Designing a minibinder against LAFE_0C01178g1_1

The target is LAFE_0C01178g1_1, from Saccharomycetales.

Target sequence, possibly a single domain of the protein: MSDQPNQKIDLAQVVPNAVGMLAFDENDNVIEASGLGKDRVTDIAQLKLVELDSEGFGLLQVENVQIIILKQEGKMIAVYTYIKP

Starting binder sequence: SLEEFIRRFLRRFERRARRALPPGEPFEIEGRAADGYLFVFFRINGEPFVFVLNIFRYLRRAREEGRPLSDEEIEELVERGERKFLELLRRR

Folding the sequences together gives this model.
């Protein structure tokens, strides 16, 4: 069949020490939120501005928080982790 | 194994990445594979980065042929990784 992966990546499972996640669609509707992500819906505008690579992955660092972003099938998934010194 | 692949990839990739960085610049790297993707997490002077490579085809071929990925296949992936790495550096 296809030579490409045909499965949804669980970014929160892959990212070490994830403390939350926020998923939203192209109309800024929250699809899912957990942990720190529940209180970060206001980040959506900033997250949409982050430059993504050819695979749809990007990074944003705000203060002591690293946010790893995946855009997939019209949705954006952001995973929050704390930056250690 | 997948762990062996990651180790082989990271060893070669780190060598190339360090050549593109100033001598002695702090550089940390980790790789994780999931669902046909290789995630490469790295830090330069503590600043975190990530890129992703689709490796599904290589893993499928290796499984079908009953062998680990060849050195040539690893090098192809390292070259793709290096291009993504350099693009990330340009945007820094």
């Amino acid at each position: 069949m296809s030579d490409q992966p045909n499965q949804k990546i669980d970014l929160a499972q892959v990212v070490p020490n994830a403390v939350g996640m926020l998923a939203f669609d192209e109309n800024d509707n929250v699809i899912e939120a957990s942990g720190l992500g529940k209180d970060r819906v206001t980040d959506i505008a900033q997250l949409k501005l982050v430059e993504l690579d050819s695979e749809g992955f990007g990074l944003l660092q705000v203060e002591n928080v690293q946010i790893i972003i995946l855009k997939q099938e019209g949705k954006m998934i952001a995973v929050y982790t704390y930056i250690k010194p | 194994s997948l762990e062996e692949f990651i180790r082989r990839f990271l060893r070669r990739f780190e060598r190339r990445a360090r050549r593109a960085l100033p001598p002695g610049e702090p550089f940390e790297i980790e790789g994780r594979a999931a669902d046909g993707y290789l995630f490469v997490f790295f830090r330069i002077n503590g600043e975190p980065f990530v890129f992703v490579l689709n490796i599904f085809r290589y893993l499928r071929r290796a499984r079908e042929e009953g062998r680990p990925l060849s050195d040539e296949e690893i090098e192809e992936l390292v070259e793709r990784g290096e291009r993504k790495f350099l693009e990330l550096l340009r945007r820094r």

All structures and binding outcomes here are computed predictions, not measurements.

Q: The first trial replaces two residues in the binder's second strand, where Y37 rests on target P5 and I9, and F39 on target L11, V14 and F57. Is it correct to say that Y37->I + F39->Y is predicted to outperform the starting design?

A: No, it is predicted to underperform and has no reliable pose. Losing one ring or adding a hydroxyl among hydrophobic residues could each be responsible. The starting design remains the baseline, the best design so far, on which each trial builds.

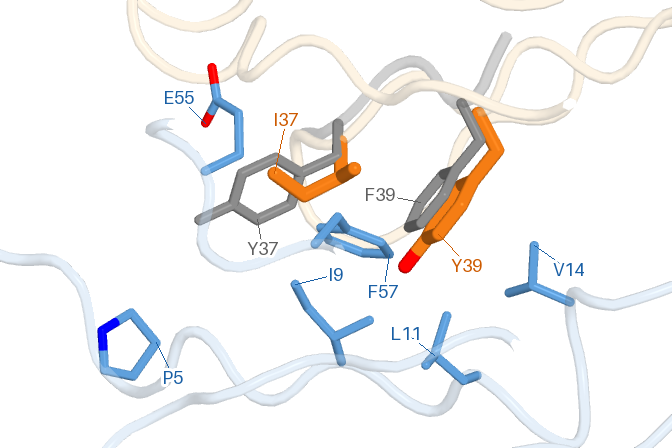
Y37->I + F39->Y near target P5, I9, L11, V14 and F57, with old side chains gray, new ones orange and target residues blue. These views use one predicted model apiece and draw its polar contacts as dashes; the discussion ignores those that don't recur across predictions.

Q: Binder A34, in the first strand, only grazes target V14. What does A34->M do to predicted affinity?

A: It leaves it about the same. Methionine merely brushes target D10, Q13 and V14, apparently burying too little to matter. The baseline stays.

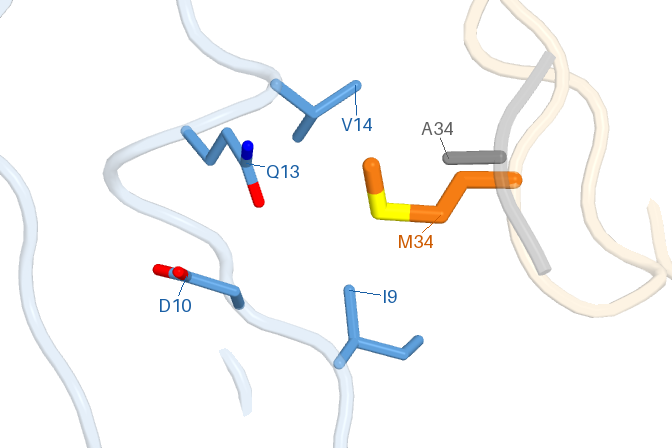
A34->M beside target I9, D10, Q13 and V14.

Q: Binder P48, in the third strand, lies against target Q66. Should we prioritize P48->M?

A: Yes, predicted binding rises, and this becomes the baseline. M48 touches target Q66 and T81, and its backbone hydrogen-bonds to Q66. Proline lacks a backbone NH, so restoring one may be what helps.

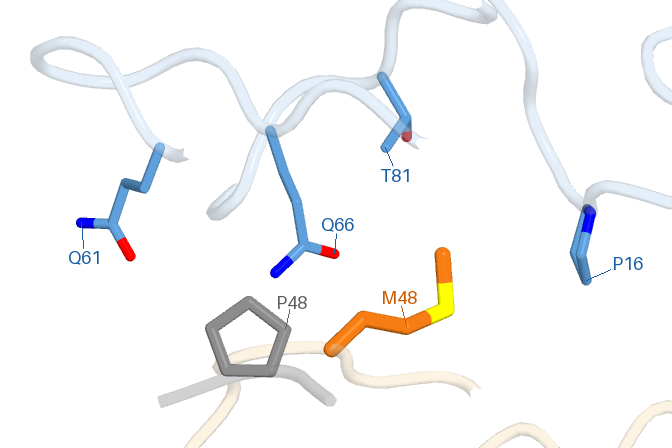
P48->M with target P16, Q61, Q66 and T81.

Q: Binder F39 now contacts target I9, V14 and F57. Is the F39->L variant a stronger binder?

A: No, it is predicted to be weaker, with no dependable pose. Leucine is still hydrophobic, which suggests that this patch needs the ring's size or flat shape too.

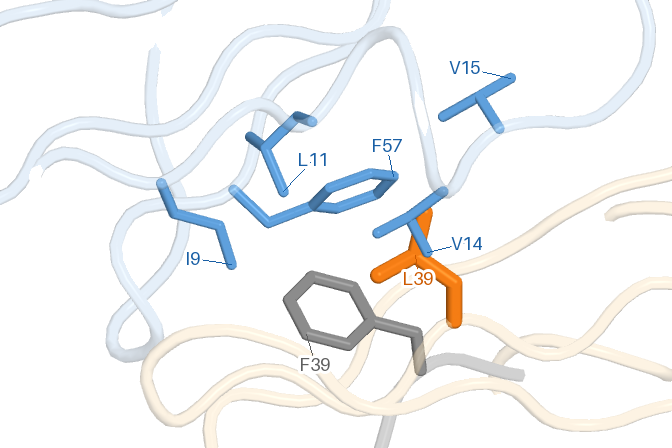
F39->L among target I9, L11, V14, V15 and F57.

Q: Binder F41, in the second strand, covers target V14, V15 and P16, while R63, in the second helix, has no steady partner. Is F41->L + R63->I predicted to be affinity-enhancing, affinity-reducing or affinity-neutral?

A: Affinity-reducing, and the modelled placement becomes uncertain. Losing the ring against the target's proline is the likelier cause, though the pair cannot be separated.

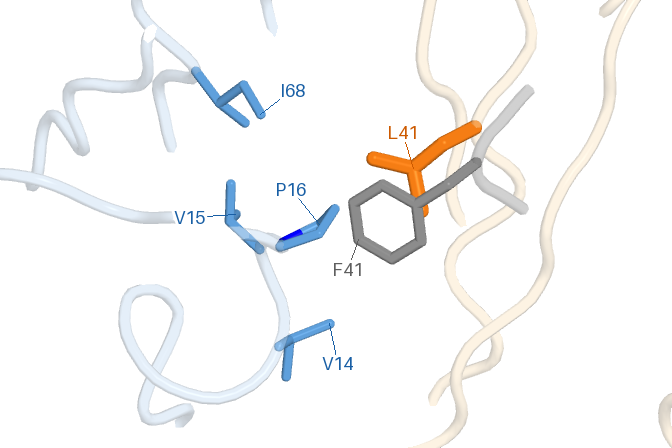
F41->L near target V14, V15, P16 and I68.

Q: Binder G46, in a loop, just reaches target I83, and L88, in the third helix, makes no lasting target contact. Where does G46->K + L88->R stand relative to the baseline?

A: Behind it in predicted binding, without a trustworthy pose. The contacts do not explain this, although the loop may need glycine's flexibility.

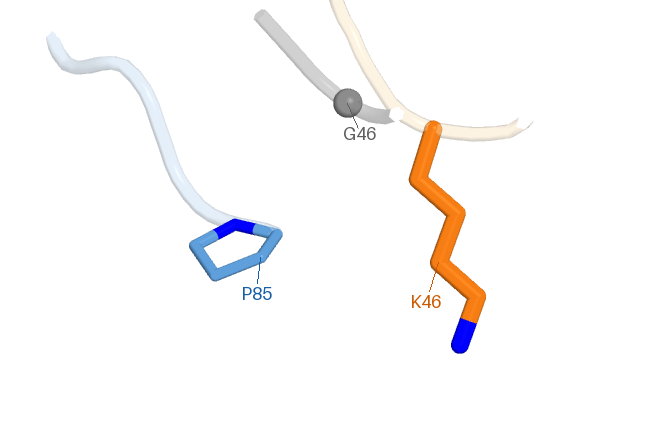
G46->K with target P85.

Q: Binder R32, in the first strand, hydrogen-bonds to the backbone of target V14 and leans on V14 and P16. Is R32->E predicted to outperform the baseline?

A: No, it falls short and has no convincing pose. Arginine can donate a hydrogen bond to a backbone carbonyl, whereas the shorter, negative glutamate cannot, which probably accounts for the loss.

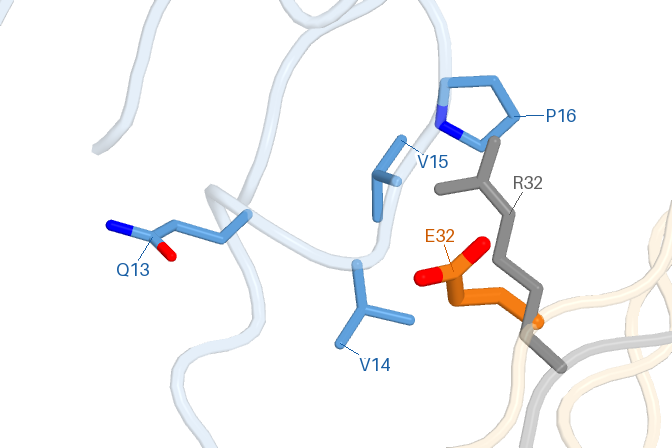
R32->E beside target Q13, V14, V15 and P16.

Q: Binder Y37 rests on target I9, and L69 sits in a loop with no steady target contact. What does Y37->W + L69->P do to predicted affinity?

A: It raises it greatly, giving a new baseline. The pose shifts, and W37 lies against target L70, K71 and Q72. Binder F39 trades target I9 and F57 for V15 and L70, binder V52 also reaches L70, and binder F41 leaves target V14. The broad indole plausibly suits this target strand, but P69, still without a partner, could contribute by stiffening its loop.

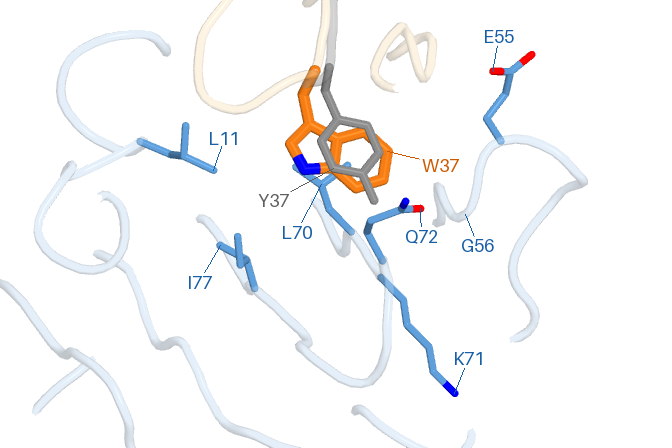
Y37->W near target E55, L70, K71 and Q72, with the earlier binder overlaid on the new pose.

Q: In the binder's third strand, V50 touches target I68. Binder N54 rests on target E55, makes two hydrogen bonds with it and one with target Q72. Should we prioritize V50->T + N54->Q?

A: No, predicted binding falls. T50 loses target I68 and only skims F57, while binder Q54 keeps target E55 but loses the bond to Q72. Either a more polar residue at 50 or a longer one at 54 could be the cause, despite a new hydrogen bond from binder K84 to target S54.

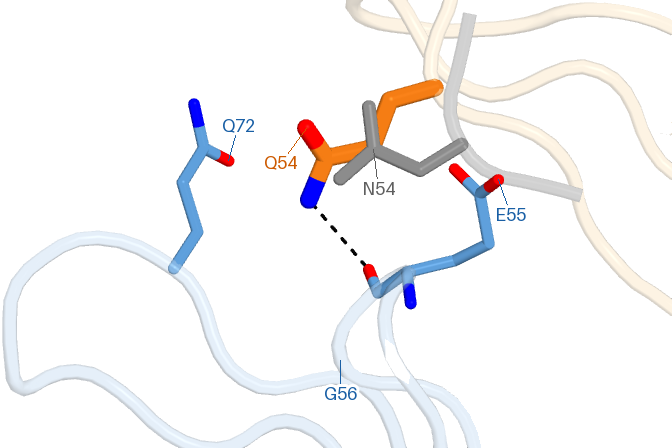
N54->Q with target E55, G56 and Q72.

Q: Binder N54 still links target E55 and Q72. Is the N54->D variant a stronger binder?

A: No, it is predicted to be weaker. D54 retains only its own backbone's hydrogen bond to target E55, and both it and binder F56 lose target Q72. In this setting, aspartate probably suffers from lacking an amide donor and from bringing negative charge near E55.

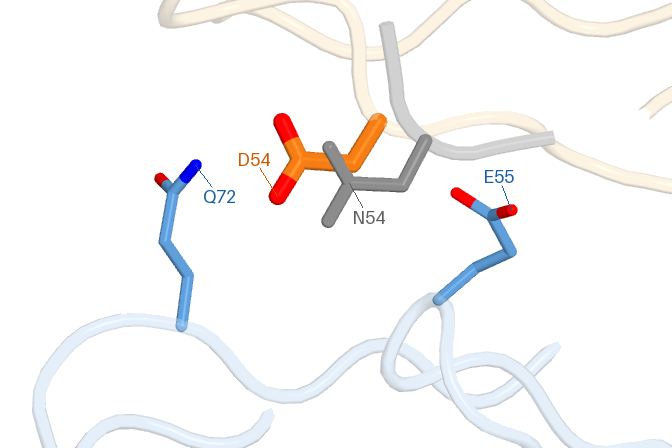
N54->D between target E55 and Q72.

Q: Binder W37 lies on target L70, K71 and Q72, and binder F39 on target L11, V14, V15, I68 and L70. How should we categorise W37->L + F39->Y?

A: As strongly affinity-reducing in the prediction, with no reliable pose. As in the first trial, position 37 loses its ring while 39 gains a hydroxyl, so the blame cannot be divided.

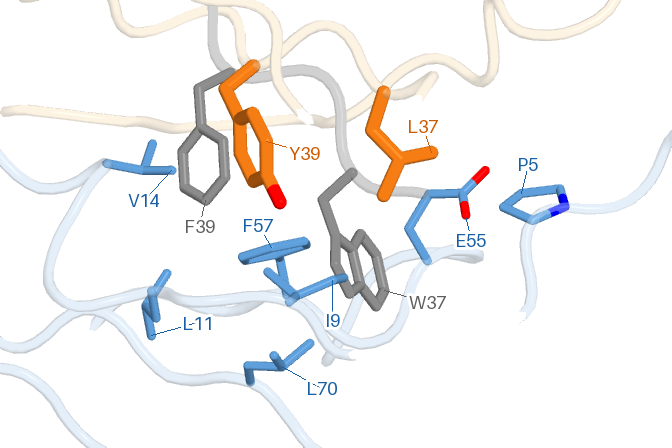
W37->L + F39->Y with target L11, V14, E55, F57 and L70.

Q: Binder F41 now covers target V15 and P16. Where does F41->V stand relative to the baseline?

A: Behind it in predicted binding. Valine keeps target P16 but loses V15, although binder R32 gains a hydrogen bond to the backbone of target Q13. Together with the leucine trial, this suggests that smaller side chains cover the target's loop too poorly.

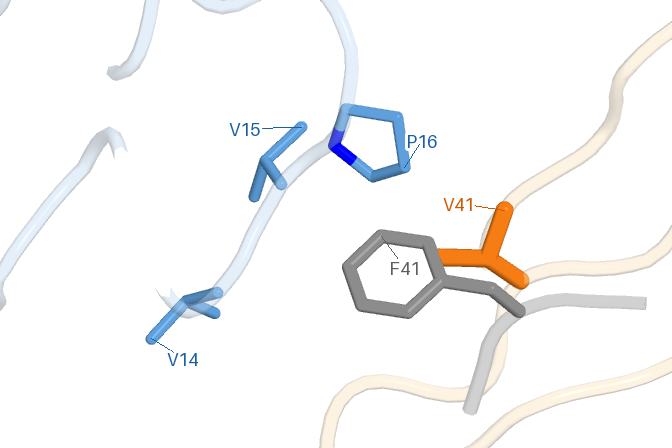
F41->V against target V14, V15 and P16.

Q: Binder A34 grazes target L11 and V14, binder V52 contacts target F57 and L70, and binder F56, in the second helix, touches target Q72. Is A34->W + V52->A + F56->L predicted to outperform the baseline?

A: Yes, and all three are carried forward. W34 settles on target L11, V14 and I77, A52 keeps only target F57, and L56 meets target Q72 and E73. Binder D35 gains a salt bridge to target K75, and binder W37 reaches target E55, while binder N54 loses its packing on E55 and its bond to that residue's backbone. Tryptophan filling a hydrophobic patch is an appealing explanation, but it is not tested alone.

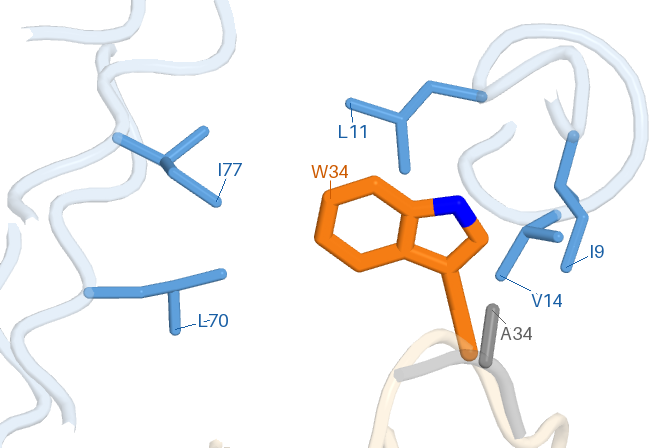
A34->W among target I9, L11, V14, L70 and I77.

Q: Binder N54 now hydrogen-bonds to target Q72 and, through its own backbone, to target E55. Binder L88 has no steady partner. What does N54->D + L88->M do to predicted affinity?

A: It raises it, and this becomes the baseline. D54 keeps both bonds and adds packing on target Q72, binder K84 reaches target F57, and M88 makes no lasting contact. Aspartate alone hurt earlier, but the amide's bond to the target backbone is now already gone, so there may be less to lose. M88 could also contribute indirectly.

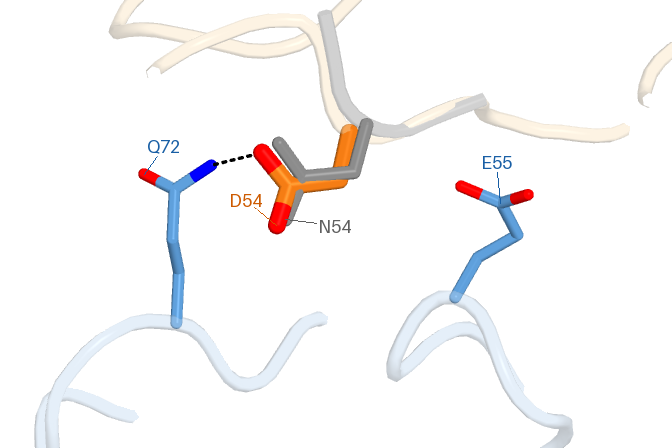
N54->D beside target E55 and Q72.

Q: The backbone of binder G36, in a loop, hydrogen-bonds to target Q72. Should we prioritize G36->F?

A: No, predicted binding falls sharply. F36 touches target Q72, but the hydrogen bond disappears. So do the links from binder R32, D35 and W37 to target Q13, K75 and K71, respectively, though a few others form. The loop probably needs glycine's small size or backbone freedom.

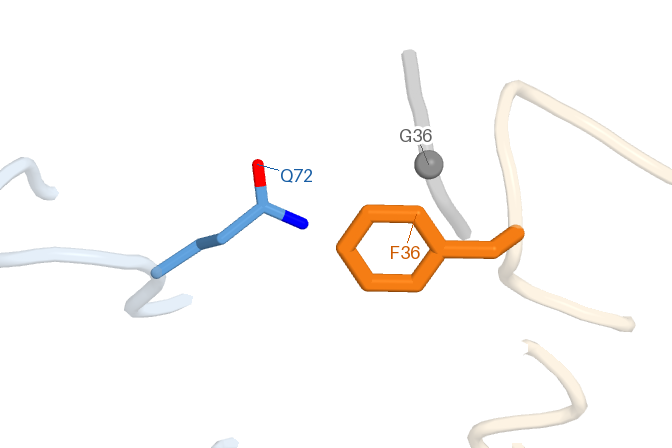
G36->F with target Q72.

Q: Binder I6, in the first helix, has no steady target contact, and binder D35, in a loop, forms a salt bridge with target K75. Is the I6->V + D35->E variant a stronger binder?

A: No, it is predicted to bind about as well, so the baseline stays. V6 has no partner either, and E35 gives up the salt bridge, only brushing target K8 and Q72. That bridge may be worth little.

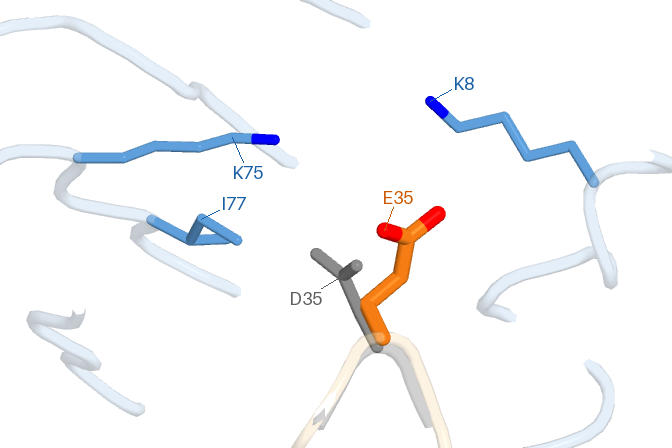
D35->E near target K8, K75 and I77.

Q: Binder D35 still pairs with target K75, while L59, in the binder's second helix, has no regular partner. How should we categorise D35->E + L59->V?

A: As affinity-neutral in the prediction, and it is not kept. E35 just skims target Q72, and V59 gains no contact. Again the salt bridge seems dispensable, perhaps because water competes for surface charges.

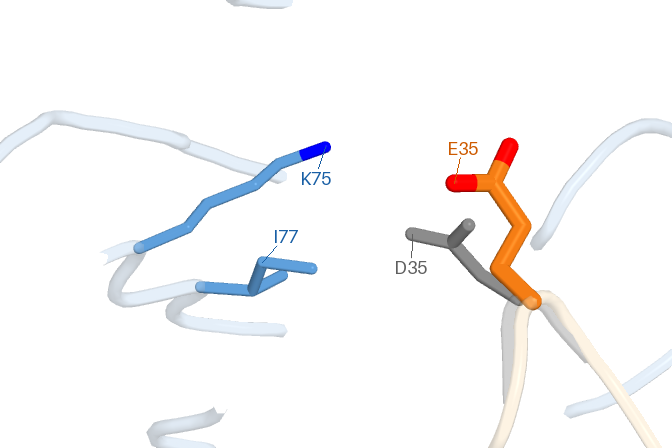
D35->E with target K75 and I77.

Q: In the binder's third strand, L53 rests on target E55, and D54 hydrogen-bonds to target E55 and Q72 while packing on Q72. Where does L53->I + D54->T stand relative to the baseline?

A: Far behind it in predicted binding. I53 keeps its contact and T54 both hydrogen bonds, but the packing on target Q72 goes. Binder G36 loses its bond to Q72, binder W37 leaves target K71, and binder K84 moves from target F57 to E55. Two adjacent side chains that branch near the backbone may disturb the fit, though neither is tested alone.

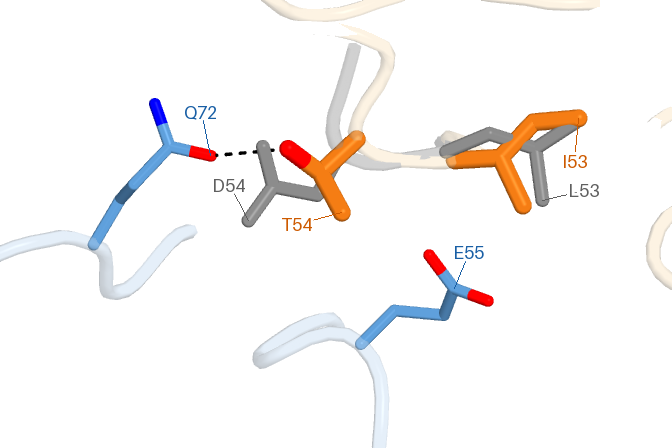
L53->I + D54->T beside target E55 and Q72.

Q: Binder I6 makes no steady target contact. Is I6->V alone predicted to outperform the baseline?

A: No, it is on par and is not kept. V6 is also away from the target, so removing one carbon apparently matters little.

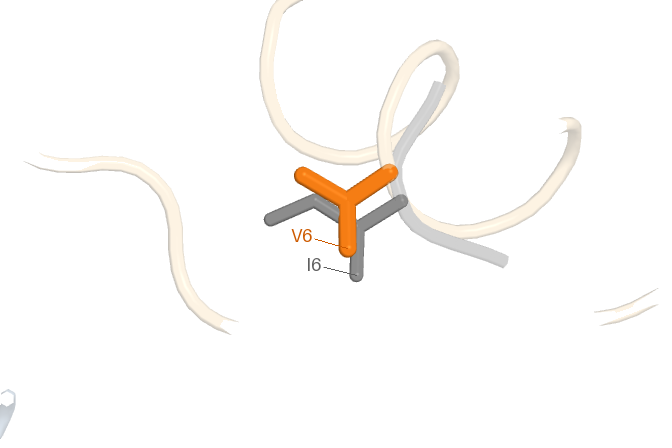
I6->V, with no target residue close enough to draw.

The best design carries A34->W + Y37->W + P48->M + V52->A + N54->D + F56->L + L69->P + L88->M. It is predicted to bind far better than the start, with a confidently modelled interface.

Final binder sequence: SLEEFIRRFLRRFERRARRALPPGEPFEIEGRAWDGWLFVFFRINGEMFVFALDILRYLRRAREEGRPPSDEEIEELVERGERKFLEMLRRR

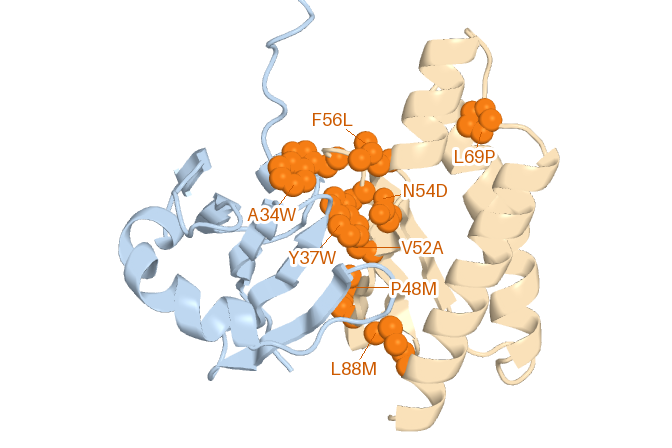
The final complex, with the target pale blue, the binder pale orange and side chains that differ from the start shown as orange spheres.

The predictions favor large aromatic side chains on the binder's first two strands. W34 covers target I9, L11, V14, M21 and I77, and W37 spans target E55, G56 and L70 through Q72, although both arrived alongside other replacements. F39 sits on target V14, V15, I68 and L70, and F41 on target V15 and P16. Nonpolar binder residues at 50 through 52 meet target I68 and F57. M48 helped early but has no steady contact in the final model.

Around this core, the predictions favor binder R32 as a donor to the target backbone, now at Q13, and binder G36 and D54 as partners for target Q72. The choice between aspartate and asparagine at 54 appears to depend on the surrounding design. Binder R60, R80 and K84 form salt bridges with target E73, E55 and D53, respectively, but their worth is untested, and the bridge from binder D35 seems optional.

The predictions argue against shrinking the rings at binder positions 39 and 41, reversing the charge at 32 or adding bulk at 36. They also disfavor pairing an aliphatic residue at 37 with tyrosine at 39, T50 with Q54, or I53 with T54.